Designing a minibinder against the Rex repressor

The starting design is a 64-residue minibinder with three helices, and its target is the bacterial redox-sensing transcriptional repressor Rex.

Target sequence: MTQKNGPVEKVIPDIVIHRLPVYLRALDLMARQGKRITSSQELGERLGISSAQIRKDLSHFGEFGKQGTGYDVEYLRDQLRRILKVDRVWPMAVVGAGDLGHALANYKGFANRGFQVVAVFDADPAKIGQRIGGLVIESMDVLTERIAELGIRIGIIAVPAEAAQDVANRLIEGGVRAILNYAPITLSVPEGVRVEYIDPVLALQSMTYYLEPNEVETVVGS

Starting binder sequence: SDLQRELFEEYLKDFKEILSDVLFRRFGSGNEKKIKKIIKEIVEVLRERFEEAVKKGKFMEFLQ

In silico complex, binder last:
Amino acid sequence: MTQKNGPVEKVIPDIVIHRLPVYLRALDLMARQGKRITSSQELGERLGISSAQIRKDLSHFGEFGKQGTGYDVEYLRDQLRRILKVDRVWPMAVVGAGDLGHALANYKGFANRGFQVVAVFDADPAKIGQRIGGLVIESMDVLTERIAELGIRIGIIAVPAEAAQDVANRLIEGGVRAILNYAPITLSVPEGVRVEYIDPVLALQSMTYYLEPNEVETVVGS
Amino acid sequence: SDLQRELFEEYLKDFKEILSDVLFRRFGSGNEKKIKKIIKEIVEVLRERFEEAVKKGKFMEFLQ
Repeated sequence: MTQKNGPVEKVIPDIVIHRLPVYLRALDLMARQGKRITSSQELGERLGISSAQIRKDLSHFGEFGKQGTGYDVEYLRDQLRRILKVDRVWPMAVVGAGDLGHALANYKGFANRGFQVVAVFDADPAKIGQRIGGLVIESMDVLTERIAELGIRIGIIAVPAEAAQDVANRLIEGGVRAILNYAPITLSVPEGVRVEYIDPVLALQSMTYYLEPNEVETVVGS
Repeated sequence: SDLQRELFEEYLKDFKEILSDVLFRRFGSGNEKKIKKIIKEIVEVLRERFEEAVKKGKFMEFLQ
């Protein structure tokens, strides 16, 4: 049931949107290997999904080739970059300059995928003013202002759970509309804000407990 | 398939980079061998999950 008052709008299921980055990475890999043409059948066989699913997913966004004639690998890759809007660079802020925040701020994989960390924030006076790479850790007191000033639309939350909701609120107030939440808490956000819950560190913390008899899990989390 | 494995290996490289940075930052002094062992064991669990996902036809879900 739609709530729109205007003309009918095409609704693309989230699962389709979540499959597109996998298609993009597959095509990018194929292009780097010198492959010039592929097909929905080949992609489907190699990715473990039906060729019909691939064609259906792509049909939401236009006509990129015909069944049986193939896709130009570089063309489709570039079209997927445009569709996902990663043909440009999105500035991001990291909030929380702990071990995870440092790793995320220094992570090299963002830059060639359409993202760049341009600001890092922390509440700890001992950390404010220190550097992470080419960035200076800034105070939470200027978070909302700096988000607005830098045009930041993507925020990464790497603070403890008890601080995460307040951080989210401040990011949204400044203009953030996409949040990568590493904190182990569900966020309450207004309509139009998307939150992805990413918890590789939480999963690792539970695993490292079993790797050593000491208090590894309780220490990794701090 | 070869493509599935190559995509997994790229995911694994990214995961290991972040994981390694976190663990060495947290525990690095005097613990290099322990950290490498922990990373190796976690990677093997991820490989087992990858292989299972491929066998069950759930590779796309595994990456999501």

The binder's first helix makes most of the contacts, running from the target's Leu29, Arg46 and Leu47, past its Arg25 and Tyr107, to its Asp99 and His102. The second helix touches the target's Leu204, Leu211 and Glu212, and the third rests on its Arg19, Val22, Leu47 and Ile49. All structures and outcomes here are computed predictions of the interface, and none has been checked by experiment.

1. What happens with Phe15→Tyr in the binder's first helix and Phe59→Ile in its third? The design ranks lower than the start. The two phenylalanines pack against the target's Leu204 and Leu47, respectively. Adding a hydroxyl to one and shrinking the other may disturb these nonpolar contacts, but the variant cannot be placed reliably, so the cause is uncertain.

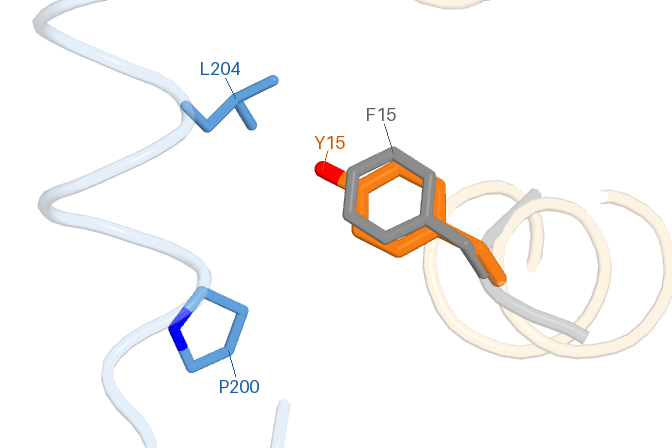
Phe15→Tyr near the target's Pro200 and Leu204, with the old side chain gray, the new one orange and target residues blue. Dashes in these pictures mark polar contacts in a single prediction; the text goes by what most predictions agree on, which may be fewer bonds.

2. How does the binder respond to Phe27→Met with Met60→Gln? The pair is predicted to be deleterious. Phe27 has no lasting contact with the target, while Met60 lies against its Arg19, Val22 and Ile49. A polar amide may suit that largely nonpolar patch poorly, though the new binding arrangement is too uncertain to show this, and either mutation could be responsible.

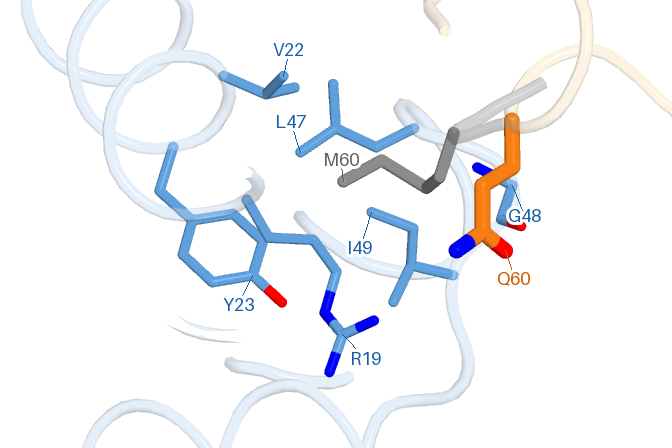
Met60→Gln beside the target's Arg19, Val22, Leu47 and Ile49.

3. What does Arg25→His do in the binder's first helix? It is predicted to improve binding, and this becomes the best design so far. Arginine packs on the target's Asp99 and His102 and hydrogen-bonds to His102. Histidine keeps the packing but bonds to Asp99, while the binder's Asp21 takes up a bond to His102. The compact ring seems to allow a better arrangement of polar partners. The binder's Leu3 also gains contact with the target's Leu29.

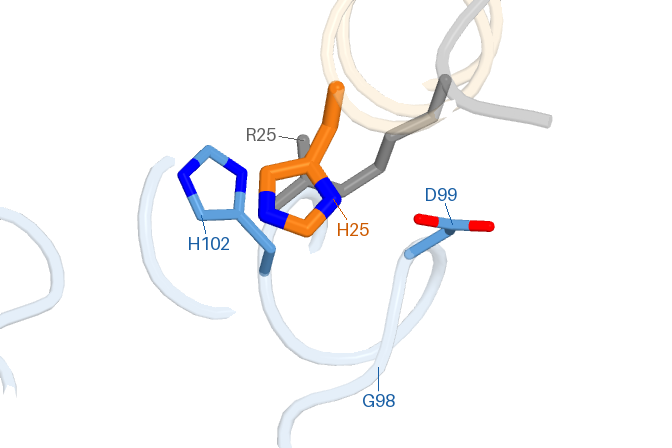
Arg25→His with the target's Gly98, Asp99 and His102.

4. With His25 in place, how do Leu3→Phe and Val22→Ala fare? The design ranks far higher, and both mutations are carried forward. Like leucine, Phe3 contacts the target's Ala26, Leu29 and Arg46, but it trades Leu47 for Met30. Ala22 still touches the target's Asp99 and leaves Leu100. The binder's Asp21 gains hydrogen bonds to the target's Asn106 and Ala103 backbone, while its Ser1 and Gln4 lose their hold on Arg46. The ring may fill its patch better, or alanine may let the helix settle closer; their effects cannot be separated.

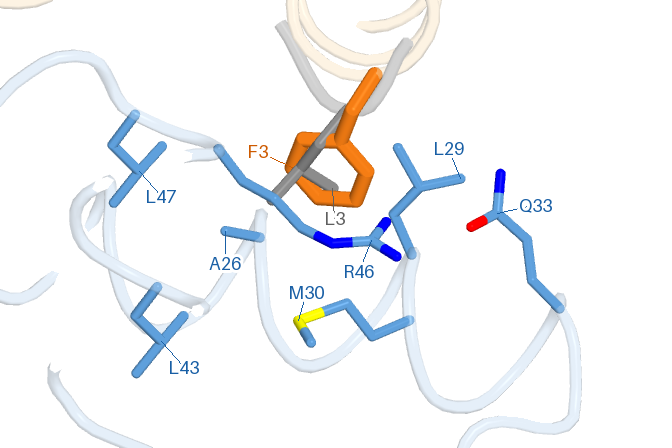
Leu3→Phe among the target's Ala26, Leu29, Met30, Arg46 and Leu47.

5. What comes of Gln4→His together with Asp14→Tyr? They are predicted to destabilize the complex severely. Gln4 only grazes the target, but Asp14 forms salt bridges with its Arg25 and Arg113 and a hydrogen bond with its Tyr107. Losing the negative charge between those arginines is the likelier cause, although no dependable model of the bound variant emerges.

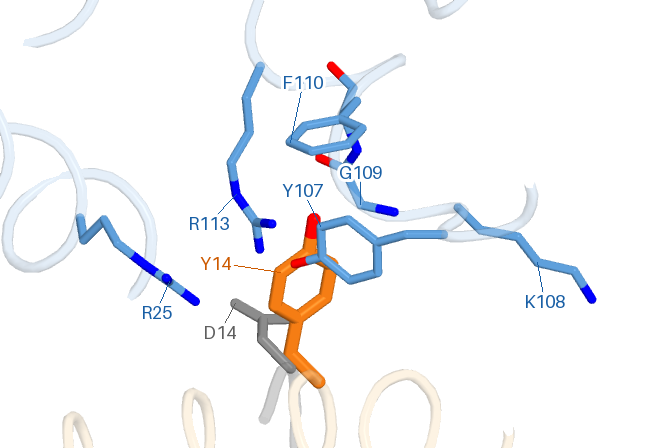
Asp14→Tyr, laid onto the earlier design's pose, near the target's Arg25, Tyr107 and Arg113.

6. And Gln4→Ser with Glu6→Pro, near the start of the first helix? This design ranks far below the best design so far, and its position on the target is unresolved. Glu6 hydrogen-bonds to the target's Gln33. Proline cannot make that bond and tends to distort helices, so it may unsettle the neighboring Phe3 and Leu7. A contribution from serine remains possible.

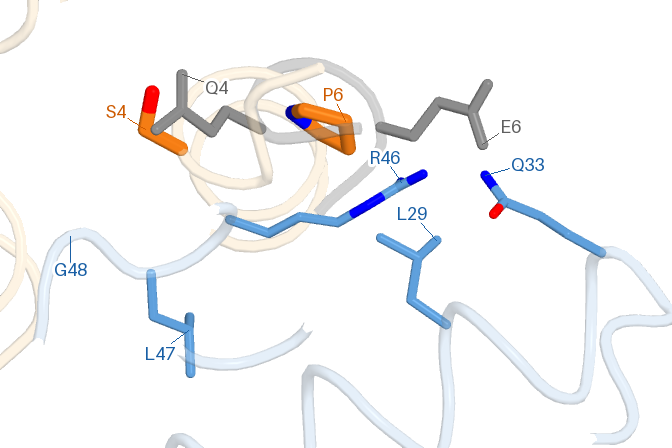
Glu6→Pro and Gln4→Ser near the target's Leu29, Gln33, Arg46 and Leu47.

7. What is the effect of Leu46→Gln in the second helix with Phe59→Ile in the third? The combination is expected to hurt a great deal. Leu46 packs on the target's Met207, whereas glutamine finds no stable partner, and Ile59 hardly reaches the Leu47 that phenylalanine covers. The binder's Tyr11 and His25 also lose some packing. Its Gln4 gains a backbone hydrogen bond with the target's Arg46, apparently too little to offset the weakened nonpolar contacts.

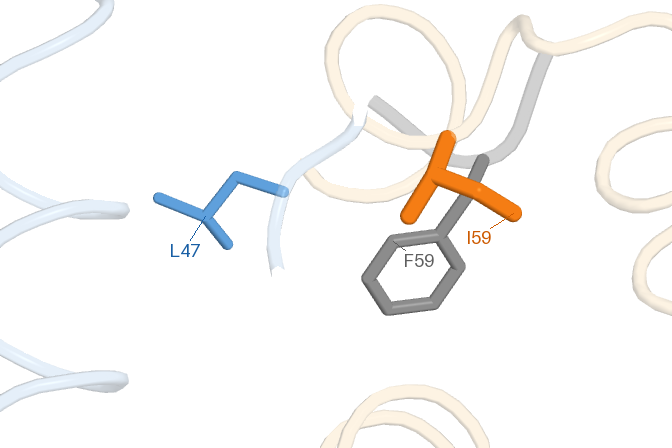
Phe59→Ile next to the target's Leu47.

8. Does Gln4→Met on its own make a difference? It is predicted to be neutral and is not kept. Methionine packs on the target's Arg46 and Leu47, which glutamine only brushes. Extra contact at this edge of the interface seems to be worth little.

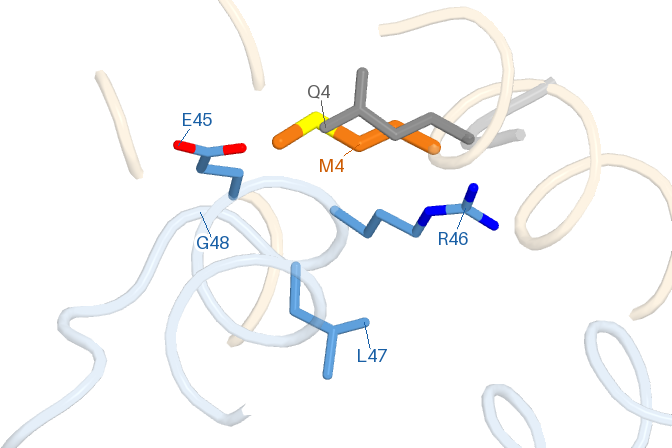
Gln4→Met beside the target's Arg46, Leu47 and Gly48.

9. How do Glu10→Trp and Arg26→Tyr, both in the first helix, turn out? They are predicted to impair binding sharply. Trp10 spreads over the target's Arg25, Asp28, Leu29 and Arg32 but gives up the salt bridge to Arg32. Tyr26 still packs on the target's Asp99, also without the former salt bridge, and the binder's Asp21 and Ala22 lose contacts nearby. Aromatic bulk appears to be a poor substitute for charge pairing at one or both sites.

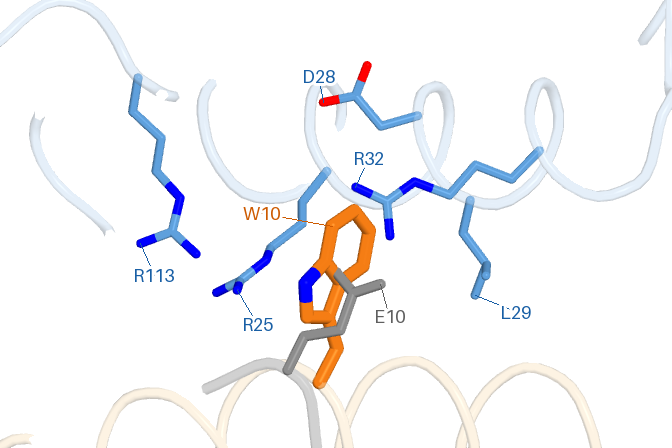
Glu10→Trp with the target's Arg25, Asp28, Leu29 and Arg32.

10. Where does Asp21→Tyr leave the design? It ranks about level with the best design so far, so Asp21 stays. Aspartate hydrogen-bonds to the target's His102, Asn106 and Ala103 backbone. Tyrosine instead packs on Ala103, Asn106 and Tyr107, and the binder's Glu41 picks up contact with the target's Tyr210. The new packing may roughly repay the lost bonds.

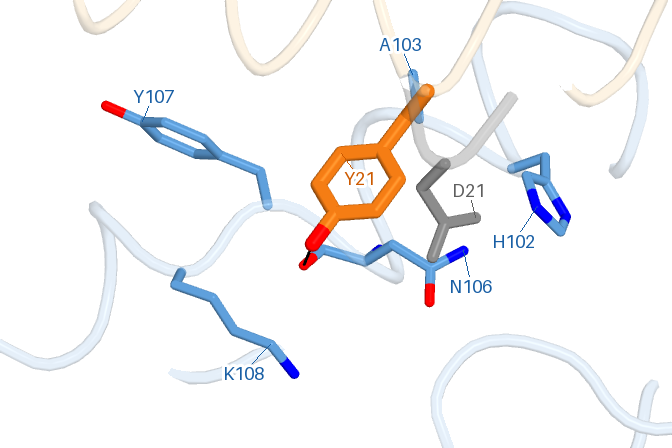
Asp21→Tyr near the target's His102, Ala103, Asn106 and Tyr107.

11. What about Ile18→Asn combined with Phe59→Glu? The design ranks much lower, with no trustworthy placement on the target. Ile18 packs on the target's Tyr107 and Phe59 on its Leu47. Polar or charged groups are costly to bury against such surfaces, which could explain the loss at either position.

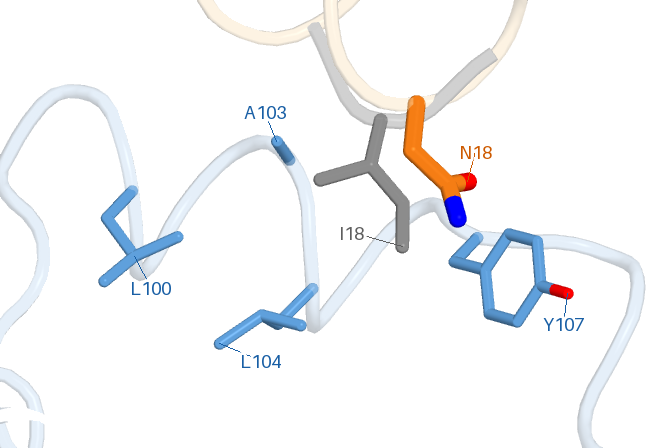
Ile18→Asn, laid onto the earlier design's pose, among the target's Leu100, Ala103, Leu104 and Tyr107.

12. What follows from Tyr11→Gln in the first helix? The mutation is expected to hurt. Tyrosine packs against the target's Arg25, while glutamine hydrogen-bonds to it, as does the backbone of the binder's Leu7. However, the binder's Asp14 loses its salt bridge to that arginine, and its Glu6 and Asp21 lose hydrogen bonds. The ring may hold the arginine where Asp14 can pair with it.

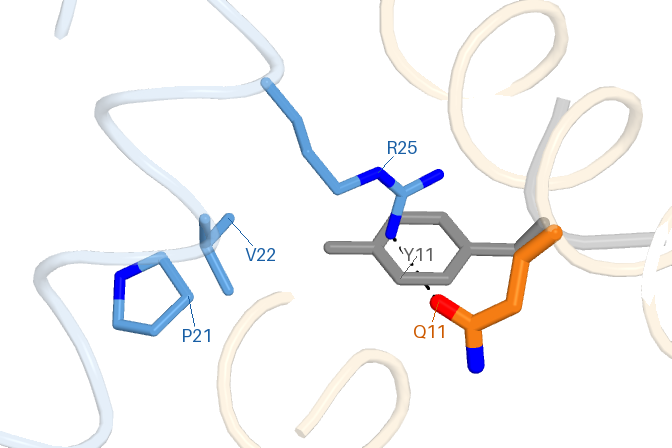
Tyr11→Gln beside the target's Pro21, Val22 and Arg25.

13. How does the binder take Leu7→Ile, a swap between isomers? It is predicted to destabilize the complex. Leucine contacts the target's Arg25, Ala26 and Leu29, but isoleucine touches only Ala26. Branching closer to the backbone probably fits this spot less well, and new contacts from the binder's Gln4 and Glu6 do not appear to compensate.

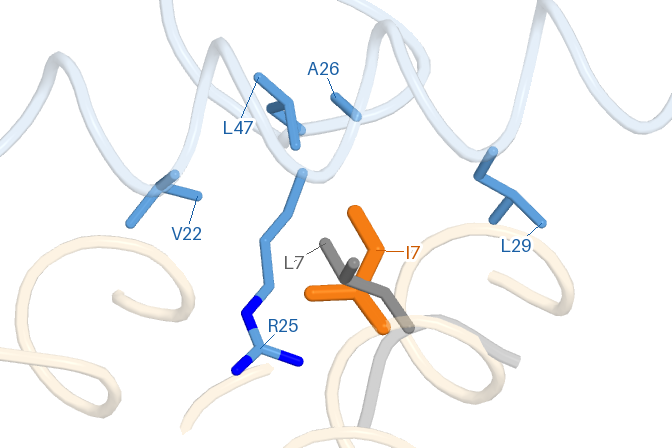
Leu7→Ile with the target's Arg25, Ala26 and Leu29.

14. What results from Gln4→Arg with His25→Asn? The pair is predicted to be deleterious. Arg4 packs on the target's Arg46 and Leu47, much as the neutral methionine does. Asn25 keeps the hydrogen bond to the target's Asp99 and the contact with His102, but no longer packs on Asp99. The missing ring may matter, as may a positive charge placed beside the target's Arg46.

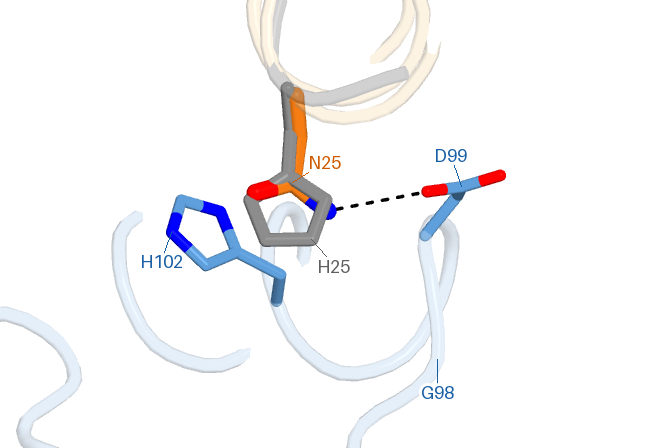
His25→Asn, with the old binder laid onto the new pose, near the target's Gly98, Asp99 and His102.

15. At the binder's C-terminal end, what do Met60→Val and Gln64→Met do? Together they are predicted to be beneficial, making this the best design so far. Val60 keeps methionine's contacts with the target's Arg19, Val22, Leu47 and Ile49. Met64 packs on the target's Ile15, His18 and Arg19, which glutamine scarcely reaches. That added nonpolar coverage is a plausible source of the gain, though neither mutation is tested alone.

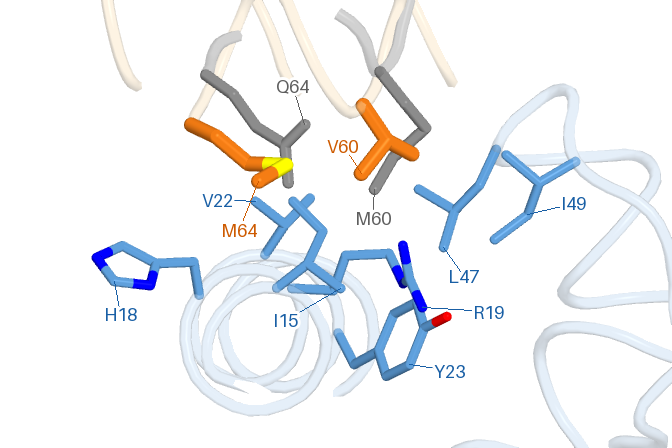
Met60→Val and Gln64→Met against the target's Ile15, His18, Arg19, Val22, Leu47 and Ile49.

16. How does this design respond to Asp21→His and His25→Arg? The variant ranks lower. His21 packs on the target's His102, Ala103 and Asn106 without aspartate's hydrogen bonds. Arg25 bonds to His102 and forms a salt bridge with the target's Asp99, while the binder's Arg26 loses its own bridge and packing there. The neighboring arginines may compete for one carboxylate, which fits the earlier preference for His25, although His21 could also contribute.

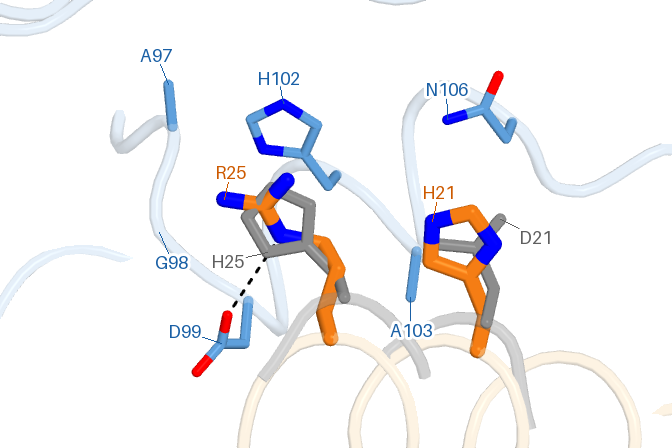
His25→Arg and Asp21→His near the target's Asp99, His102, Ala103 and Asn106.

17. What do Arg49→Leu and Glu52→Arg do in the second helix? They are predicted to be neutral and are not adopted. Arg49 only skims the target's Ser206 and Tyr210, whereas leucine packs on its Met207. Arg52 reaches the target's Tyr210, where glutamate has no persistent contact. The contacts alone do not explain why these additions bring no gain.

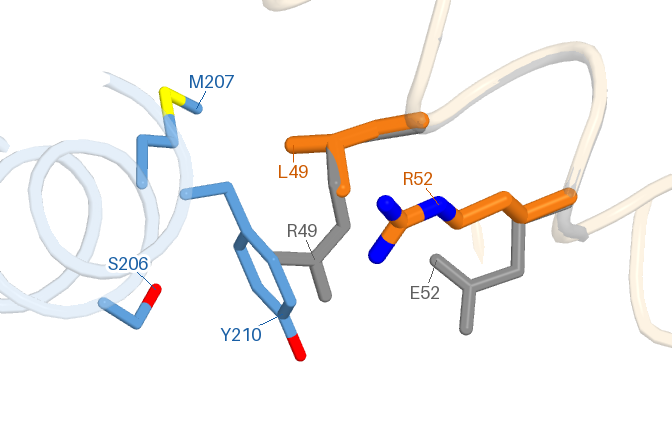
Arg49→Leu and Glu52→Arg beside the target's Ser206, Met207 and Tyr210.

The best design overall is design 15, which carries Leu3→Phe, Val22→Ala, Arg25→His, Met60→Val and Gln64→Met. It ranks far higher than the start, and its interface is predicted with confidence.

Final binder sequence: SDFQRELFEEYLKDFKEILSDALFHRFGSGNEKKIKKIIKEIVEVLRERFEEAVKKGKFVEFLM

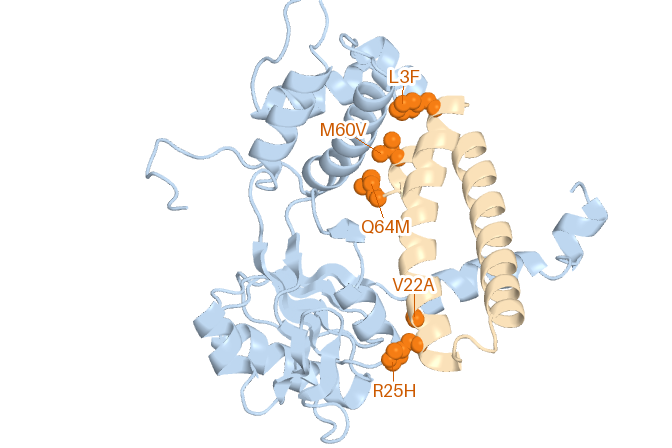
The whole final complex, with the target pale blue, the binder pale orange and the side chains that differ from the start as orange spheres.

For this target, the predictions favor a long first helix that combines nonpolar packing with matched charges. The binder's Phe3 and Leu7 cover the target's Ala26 and Leu29, its Tyr11 lies against the target's Arg25, and its Ile18 meets Leu104 and Tyr107. Acidic side chains at binder positions 10 and 14 pair with the target's Arg32, Arg25 and Arg113. Around the target's Asp99 and His102, the favored binder arrangement is a small Ala22, a hydrogen-bonding His25 and a positive Arg26. At the far end of the binder, nonpolar Phe59, Val60 and Met64 cover the target's Leu47, Val22 and Ile15.

The predictions disfavor isoleucine at binder position 7 and glutamine at 11. With less certainty, because the mutations come in pairs, they also argue against replacing salt bridges with aromatic rings, putting proline in the first helix, shrinking Phe59, and making positions 18, 46, 59 or 60 polar. Positions 4, 21, 49 and 52 accept some substitutions, but extra packing there brings no predicted gain.